The target is a tryptophan synthase beta chain-like PALP domain-containing protein from Mesangiospermae.

Target sequence, possibly a single domain: QLSGNKVRKLEFLLSDAVAQGADCVITVGGIQSNHCRATAVAAKYLNLDCYLILRTSKLLVDQDPGLVGNLLVERLLGAHIDLVSKEEYGKIGSVALADLLKKRLLEEGRKPYVIPVGGSNSLGTWGIY

Starting nanobody, numbered sequentially: DVQLVESGGGLVQPGGSLRLSCAASGDTFHIQSMGWYRQAPGKQRELVATISLYGFLEYADSVKGRFTISRDNAKNTVYLQMNSLRPEDTAVYYCNAKSLHVRRGLEDYWGQGTLVTVSS

Folding the sequences together gives this model.
Amino acid sequence: QLSGNKVRKLEFLLSDAVAQGADCVITVGGIQSNHCRATAVAAKYLNLDCYLILRTSKLLVDQDPGLVGNLLVERLLGAHIDLVSKEEYGKIGSVALADLLKKRLLEEGRKPYVIPVGGSNSLGTWGIY
Amino acid sequence: DVQLVESGGGLVQPGGSLRLSCAASGDTFHIQSMGWYRQAPGKQRELVATISLYGFLEYADSVKGRFTISRDNAKNTVYLQMNSLRPEDTAVYYCNAKSLHVRRGLEDYWGQGTLVTVSS
Repeated sequence: QLSGNKVRKLEFLLSDAVAQGADCVITVGGIQSNHCRATAVAAKYLNLDCYLILRTSKLLVDQDPGLVGNLLVERLLGAHIDLVSKEEYGKIGSVALADLLKKRLLEEGRKPYVIPVGGSNSLGTWGIY
Repeated sequence: DVQLVESGGGLVQPGGSLRLSCAASGDTFHIQSMGWYRQAPGKQRELVATISLYGFLEYADSVKGRFTISRDNAKNTVYLQMNSLRPEDTAVYYCNAKSLHVRRGLEDYWGQGTLVTVSS
């Protein structure tokens, strides 16, 4: 059930990203998030660059994240990775982290679309912002 | 490539203050963190302070309460305010940036260093 809800949300959001003319997508998750891997795979199919904000431990945040599990898939697909510590993630939150990256990409002339994780209920069923 | 240019080093008496600056230029989009390290003659380079892309700070125990790191994201510049300086703070101070590249992975970039001398 949770997997089914995640799949439907991702399909809807990626279709919306394409319809809005996005050239890249942003999402947030843990360093081995299946959601982040699925987003990177789907973005590649749709010819969208993928930007991932991945939370990890404080000891690992300043180290090469390696090529283990979902990271192997994401890095082979050419996804861009920002690492954050679990403390930073907890203090800032996924919405604000994604917004900061969105602003950086807008300054670079990109057209980013944010895909939220865990779904905010502020916009009901869509959870986009 | 990222280029780092330090400034602000010099000679100061014990108890004095200095402010170091480090400006980053080039391919700065992938910078994950910036910080300051120092190396005294005959010693290993050691961490002084770091600041993450999102503002999270870390300090060496020896400088806590005396040194403050800060960052101006619009200028890609990091600062180190050094107060209550001691002779044991004498070292070459190096700016560091860590970038996580899509293909090359994590890379460290270093400035040329700026000398801080604390002496009577």

Every structure and binding outcome described here was computed, and none was measured.

## Mutant 1

Phe56Tyr in CDR2 and Val102Pro in CDR3 left predicted affinity essentially unchanged. Like phenylalanine, Tyr56 lay against the target's helical Glu87 and Glu88, and it also reached Lys91. Pro102 only grazed target Arg75 and His80, whereas valine had packed on Gly78 and His80. Gain and loss may have cancelled, and the starting design remained the parent sequence.

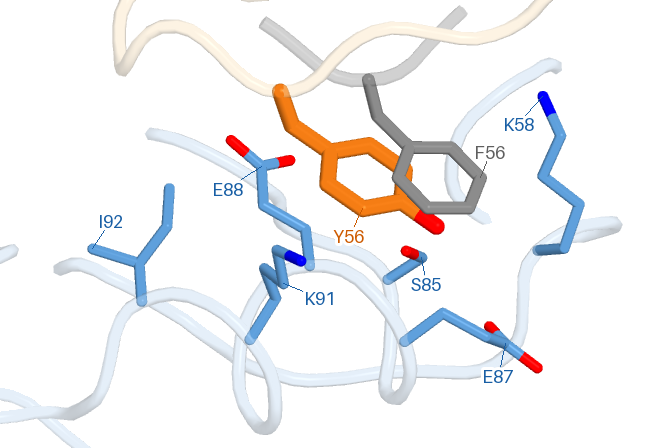
Phe56Tyr near target Glu87, Glu88 and Lys91, with the old side chain gray, the new one orange and target residues blue. Throughout, dashed lines are the polar contacts of just the one model drawn; the text counts only contacts that most of the models share.

## Mutant 2

Ser52Gly in CDR2 and Lys98Tyr in CDR3 sharply decreased predicted affinity. No reliable complex emerged. Glycine lacks the hydroxyl with which Ser52 had hydrogen-bonded to target Glu88, while tyrosine replaced a positive charge near target Asp62 with a bulky ring. Either could have been responsible, and both were discarded.

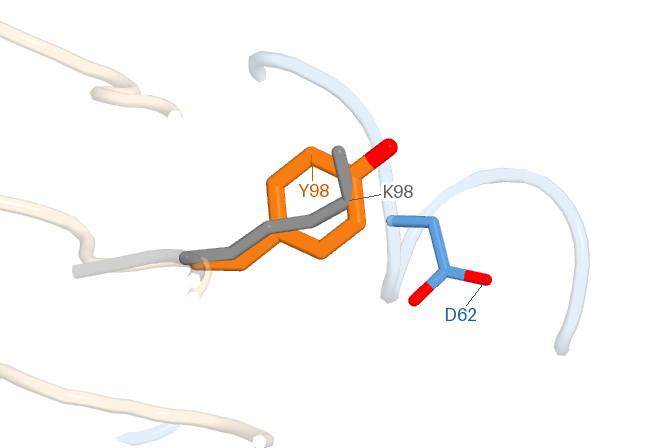
Lys98Tyr beside target Asp62.

## Mutant 3

Phe56Tyr and Val102Pro, joined by Glu107Thr in CDR3, made no appreciable difference to predicted binding. Tyr56 again added target Lys91, and Pro102 rested on His80. Neither glutamate nor threonine at binder position 107 engaged the target steadily, which may explain the tolerance. The parent sequence stood.

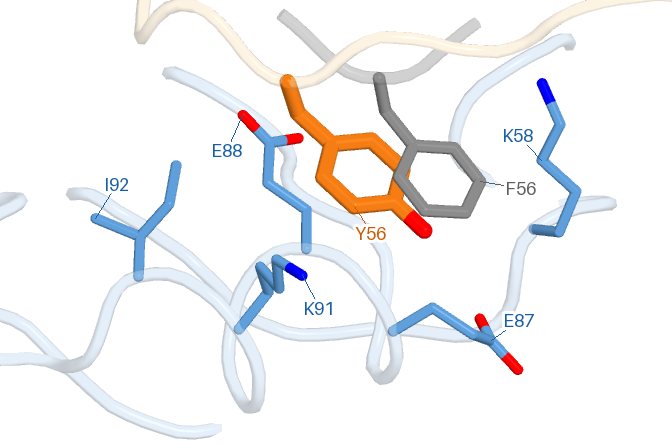
Phe56Tyr beside target Glu87, Glu88 and Lys91.

## Mutant 4

With His30Tyr in CDR1 and Val102Pro, predicted affinity held level. Tyrosine took over histidine's packing on target His80, one ring replacing another. Proline gave up valine's contacts and merely brushed target Arg75. Neither edit was kept.

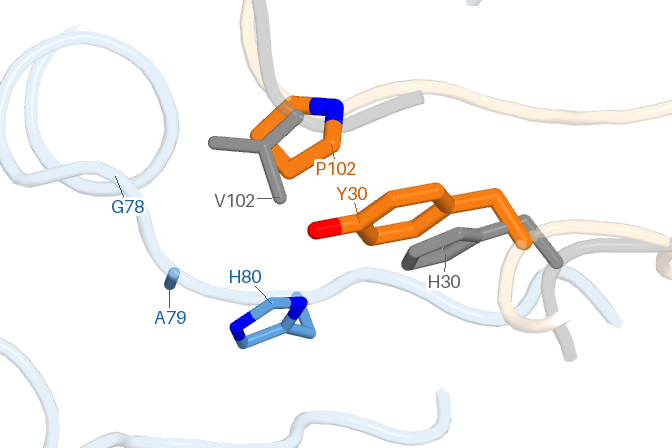
Val102Pro and His30Tyr around target Gly78, Ala79 and His80.

## Mutant 5

Leu53Ile in CDR2 and Arg103Trp in CDR3 were predicted to leave binding much as it was. The binder's Ile53 met target Arg104 as leucine had. Trp103 found target Leu76, where arginine had lacked a steady partner, but binder His30 and Val102 each lost a contact. The parent sequence was retained.

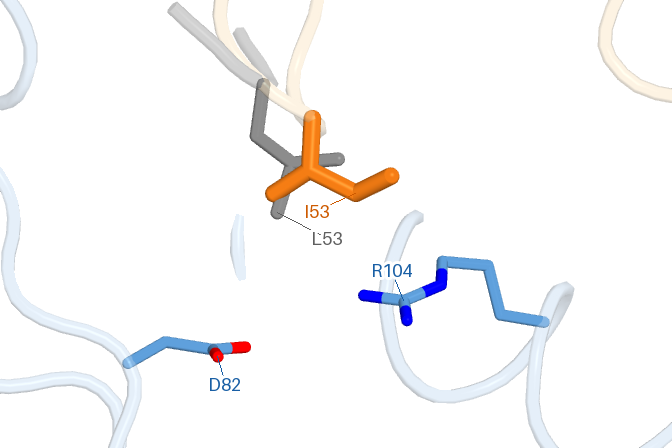
Leu53Ile near target Asp82 and Arg104.

## Mutant 6

Three CDR2 edits, Ser52Asn, Leu53Val and Glu58Met, had no clear effect on predicted affinity. Each preserved its predecessor's role: Asn52 hydrogen-bonded to target Glu88, Val53 packed on target Arg104, and Met58 lay against target Lys58. None was carried forward.

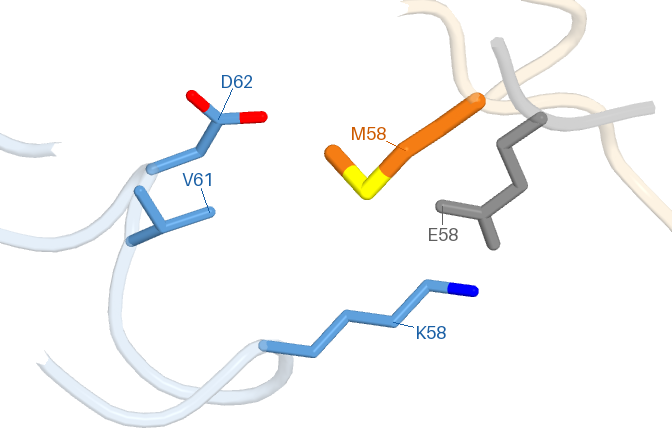
Glu58Met near target Lys58, Val61 and Asp62.

## Mutant 7

Phe29Ser in CDR1, combined with Phe56Tyr, increased predicted affinity. Phe29 had packed on target Tyr51, Arg104, Leu105 and Glu108 and made a backbone hydrogen bond to Arg104, yet serine held no steady contact. Tyr56 added target Lys91, and the binder's Leu53 shifted from target Arg104 to Asp82.

Since earlier mutants containing Tyr56 had been neutral, removing the Phe29 ring may have let the loops settle better, though the contacts do not establish this. This mutant became the parent sequence.

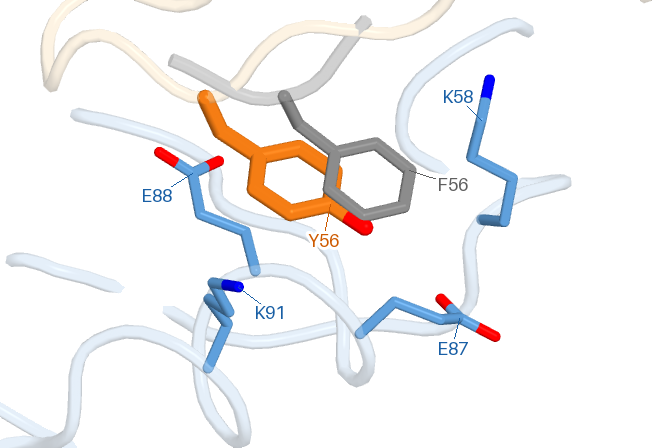
Phe56Tyr with target Lys58, Glu87, Glu88 and Lys91.

## Mutant 8

Gln32Arg in CDR1 and Arg103Leu were predicted to impair binding. Gln32 had hydrogen-bonded to the backbone of target Ile81 and Leu83, and an amide, being both donor and acceptor, suits such an exposed strand. Arginine, longer and only a donor, bonded to the backbone of target Val61 instead. Binder position 103 stayed marginal, so the lost strand bonds were the likelier cause. Both edits were dropped.

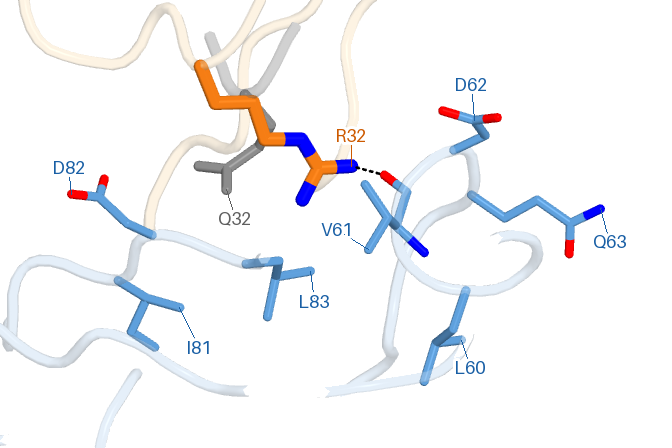
Gln32Arg among target Val61, Ile81, Asp82 and Leu83.

## Mutant 9

Predicted affinity decreased with Tyr56Trp and the CDR3 edit Asp108Glu. Tryptophan touched the same target residues as tyrosine, and binder position 108 had no steady partner before or after. The contacts did not explain the decline, and the parent sequence stayed.

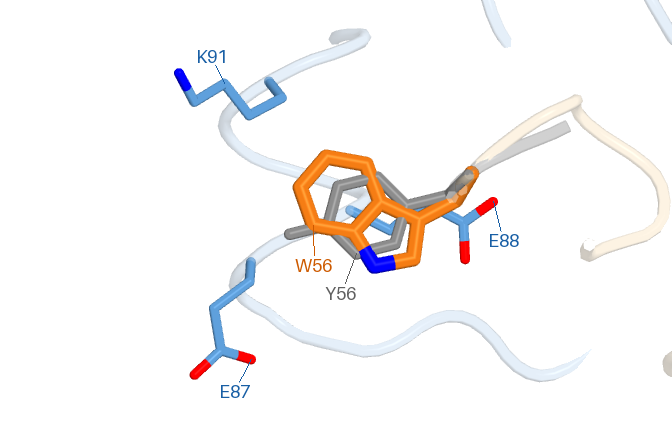
Tyr56Trp against target Glu87, Glu88 and Lys91.

## Mutant 10

Tyr54Val in CDR2, with Glu58Ile and Val102Leu, was predicted to impair binding severely. No dependable pose was found. The binder's Tyr54 had packed among target Ile53, Val84, Leu97, Leu100 and Leu101 while hydrogen-bonding to Asp82, and valine could hardly do both. Isoleucine also removed Glu58's salt bridge to target Lys58. The edits, whose separate effects were unresolved, were rejected.

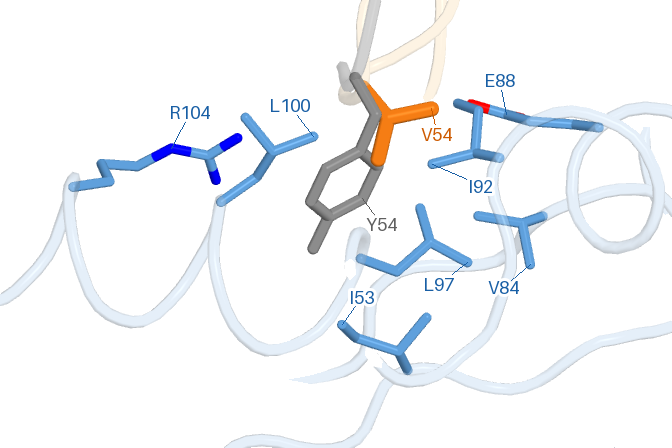
Tyr54Val laid onto the parent's pose, near target Ile53, Val84, Leu97 and Leu100.

## Mutant 11

His30Tyr and Val102Pro, now on the parent sequence carrying Ser29 and Tyr56, left predicted affinity about the same. Binder position 30 had no steady contact with either ring. Pro102 traded valine's packing on target Arg75 for a backbone hydrogen bond to it, apparently an even exchange. The pair was not adopted.

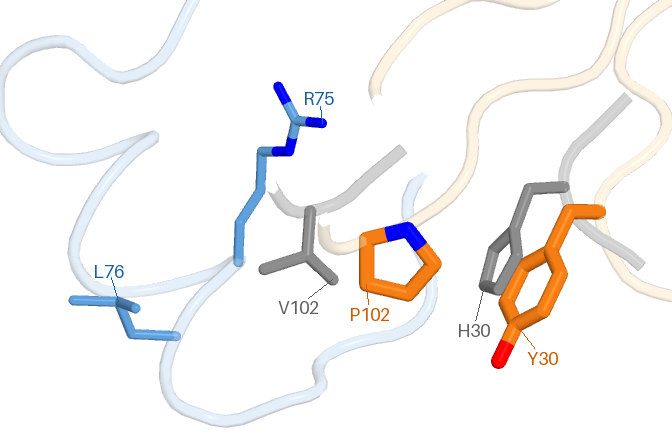
Val102Pro and His30Tyr, with target Arg75 and Leu76.

## Mutant 12

Leu100Phe, Val102Pro and Leu106Thr, all in CDR3, were predicted to improve binding. Phe100 kept leucine's packing on target Arg75, Ile81 and Leu83 and extended it to Pro65. The backbone hydrogen bond to Arg75 made at binder position 100 was lost, but Pro102 supplied one. Thr106 gave up target Pro65, stayed against Gln63 and Asp64, and gained a backbone hydrogen bond to Asp64.

A larger ring on the hydrophobic patch and a polar residue by the polar loop plausibly complemented each other. No edit was isolated, and all three entered the parent sequence.

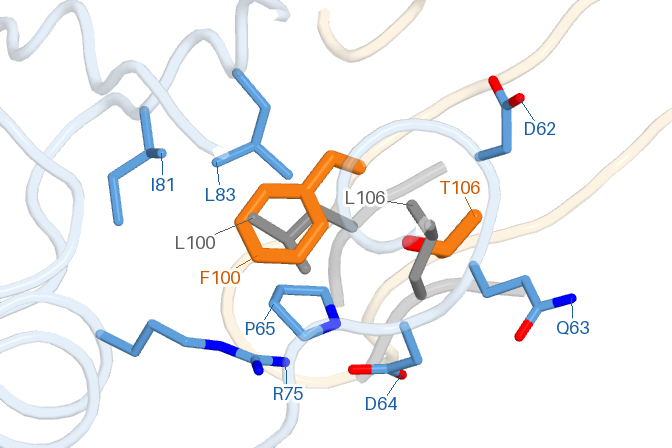
Leu100Phe and Leu106Thr among target Asp64, Pro65, Arg75, Ile81 and Leu83.

## Mutant 13

The CDR3 edits His101Tyr and Pro102Ile lowered predicted affinity. Both positions kept their backbone hydrogen bonds to target Arg75, and isoleucine added packing there. However, binder Thr106 lost hold of target Asp64, and Gln32 lost its bond to target Ile81. Proline's rigidity may have helped organize the loop, and the parent sequence was kept.

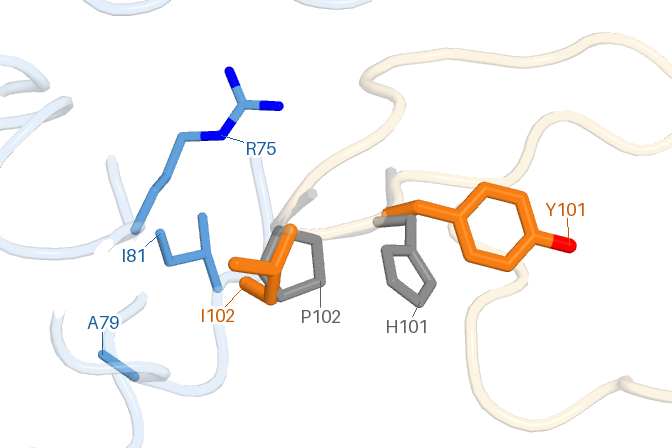
Pro102Ile and His101Tyr near target Arg75, Ala79 and Ile81.

## Mutant 14

Glu58Leu with Arg103Lys was predicted to impair binding. Leucine lost the salt bridge to target Lys58, while Lys103, like arginine, only skimmed target Arg75. Binder Lys98 and Thr106 also loosened from target Asp62 and Asp64. The lost charge pair was a plausible cause, although Met58 had been tolerated in mutant 6, where it still packed on Lys58. Neither edit was retained.

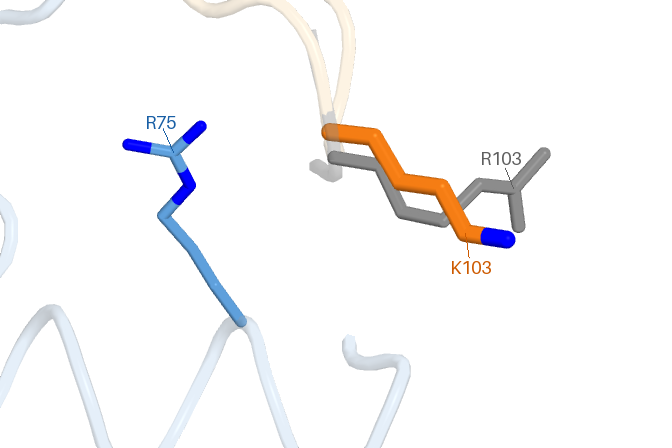
Arg103Lys beside target Arg75.

## Mutant 15

Predicted affinity fell steeply with Gln32Val and the CDR3 edit Gly105Ala. The complex could not be modelled reliably. Valine's side chain cannot reproduce Gln32's hydrogen bonds to target Ile81, Asp82 and Leu83. Gly105 had scarcely touched the target, but alanine may have restricted the loop's shape. Both were discarded.

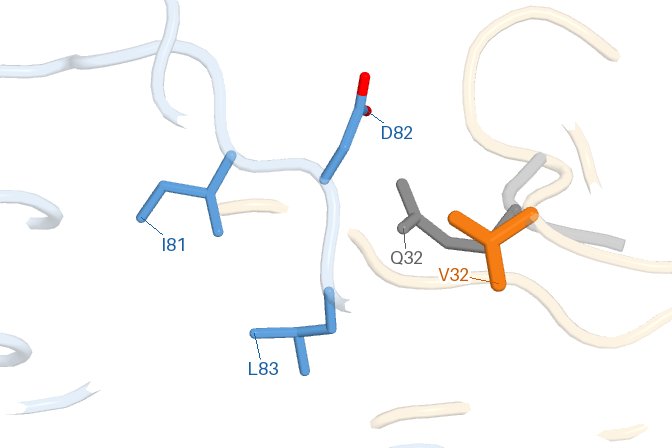
Gln32Val facing target Ile81, Asp82 and Leu83.

## Mutant 16

Tyr54Asp, Glu58Asp and Gly105Trp caused a large decrease in predicted affinity. No credible pose was obtained. Asp54 would put a negative charge on a hydrophobic patch beside target Asp82, Asp58 might fall short of target Lys58, and Trp105 might crowd CDR3. Any could have contributed, and the parent sequence stood.

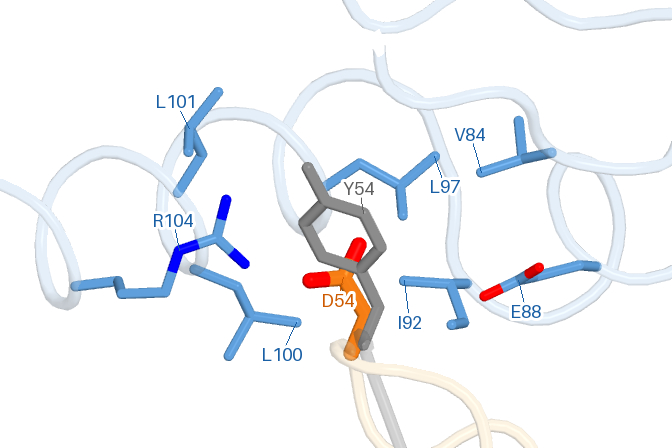
Tyr54Asp laid onto the parent's pose, near target Val84, Leu97, Leu100 and Leu101.

## Mutant 17

His30Tyr together with Leu53Val increased predicted affinity. Tyr30 packed on target His80, where histidine had no steady contact, while Val53 eased away from target Arg104. Binder Ser29 gained a backbone hydrogen bond to His80, and Pro102 settled against target Arg75 and Gly78. Both edits had appeared in neutral mutants, so the benefit seemed to depend on their pairing or on earlier edits. Both were kept.

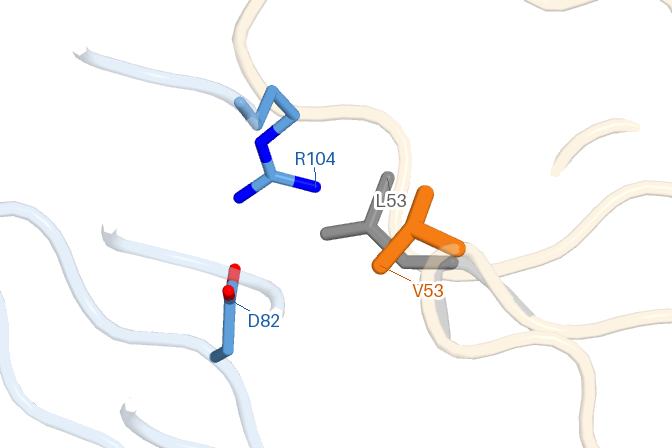
Leu53Val near target Asp82 and Arg104.

## The resulting design

Mutant 17 was the best overall, with a confidently modelled interface and far higher predicted affinity than the start. It carried Phe29Ser, His30Tyr, Leu53Val, Phe56Tyr, Leu100Phe, Val102Pro and Leu106Thr.

Final sequence: DVQLVESGGGLVQPGGSLRLSCAASGDTSYIQSMGWYRQAPGKQRELVATISVYGYLEYADSVKGRFTISRDNAKNTVYLQMNSLRPEDTAVYYCNAKSFHPRRGTEDYWGQGTLVTVSS

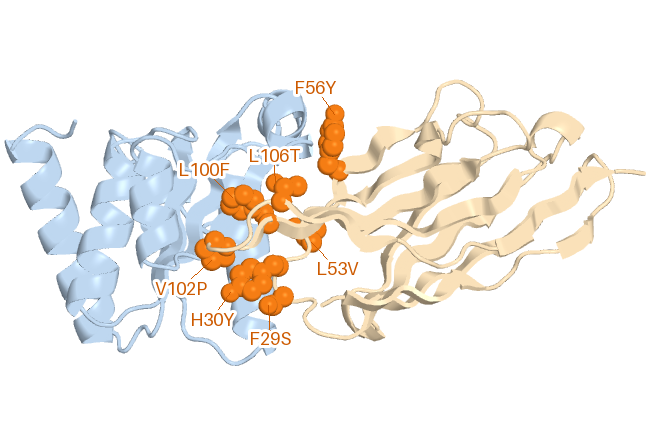
The final complex, with the target pale blue, the binder pale orange and the changed side chains as orange spheres.

## What the target wants

The predictions favored aromatic anchors: binder Tyr54 on the hydrophobic patch beside target Asp82, and Phe100 across target Pro65, Arg75, Ile81 and Leu83. Binder Tyr56 suited the helix bearing target Glu87, Glu88 and Lys91, and Tyr30 suited target His80.

Around these, they favored matched polar groups: an amide at binder position 32 for the target's strand, a hydrogen-bond donor at 52 for Glu88, glutamate at 58 for Lys58, and lysine at 98 near Asp62. Small residues at binder positions 29 and 53, proline at 102 and threonine at 106 accompanied the predicted gains.

Because edits came in groups, the cautions are inferences. The predictions argued against shrinking or charging binder Tyr54, replacing Gln32, stripping the polar groups from positions 52 and 98, and enlarging Gly105.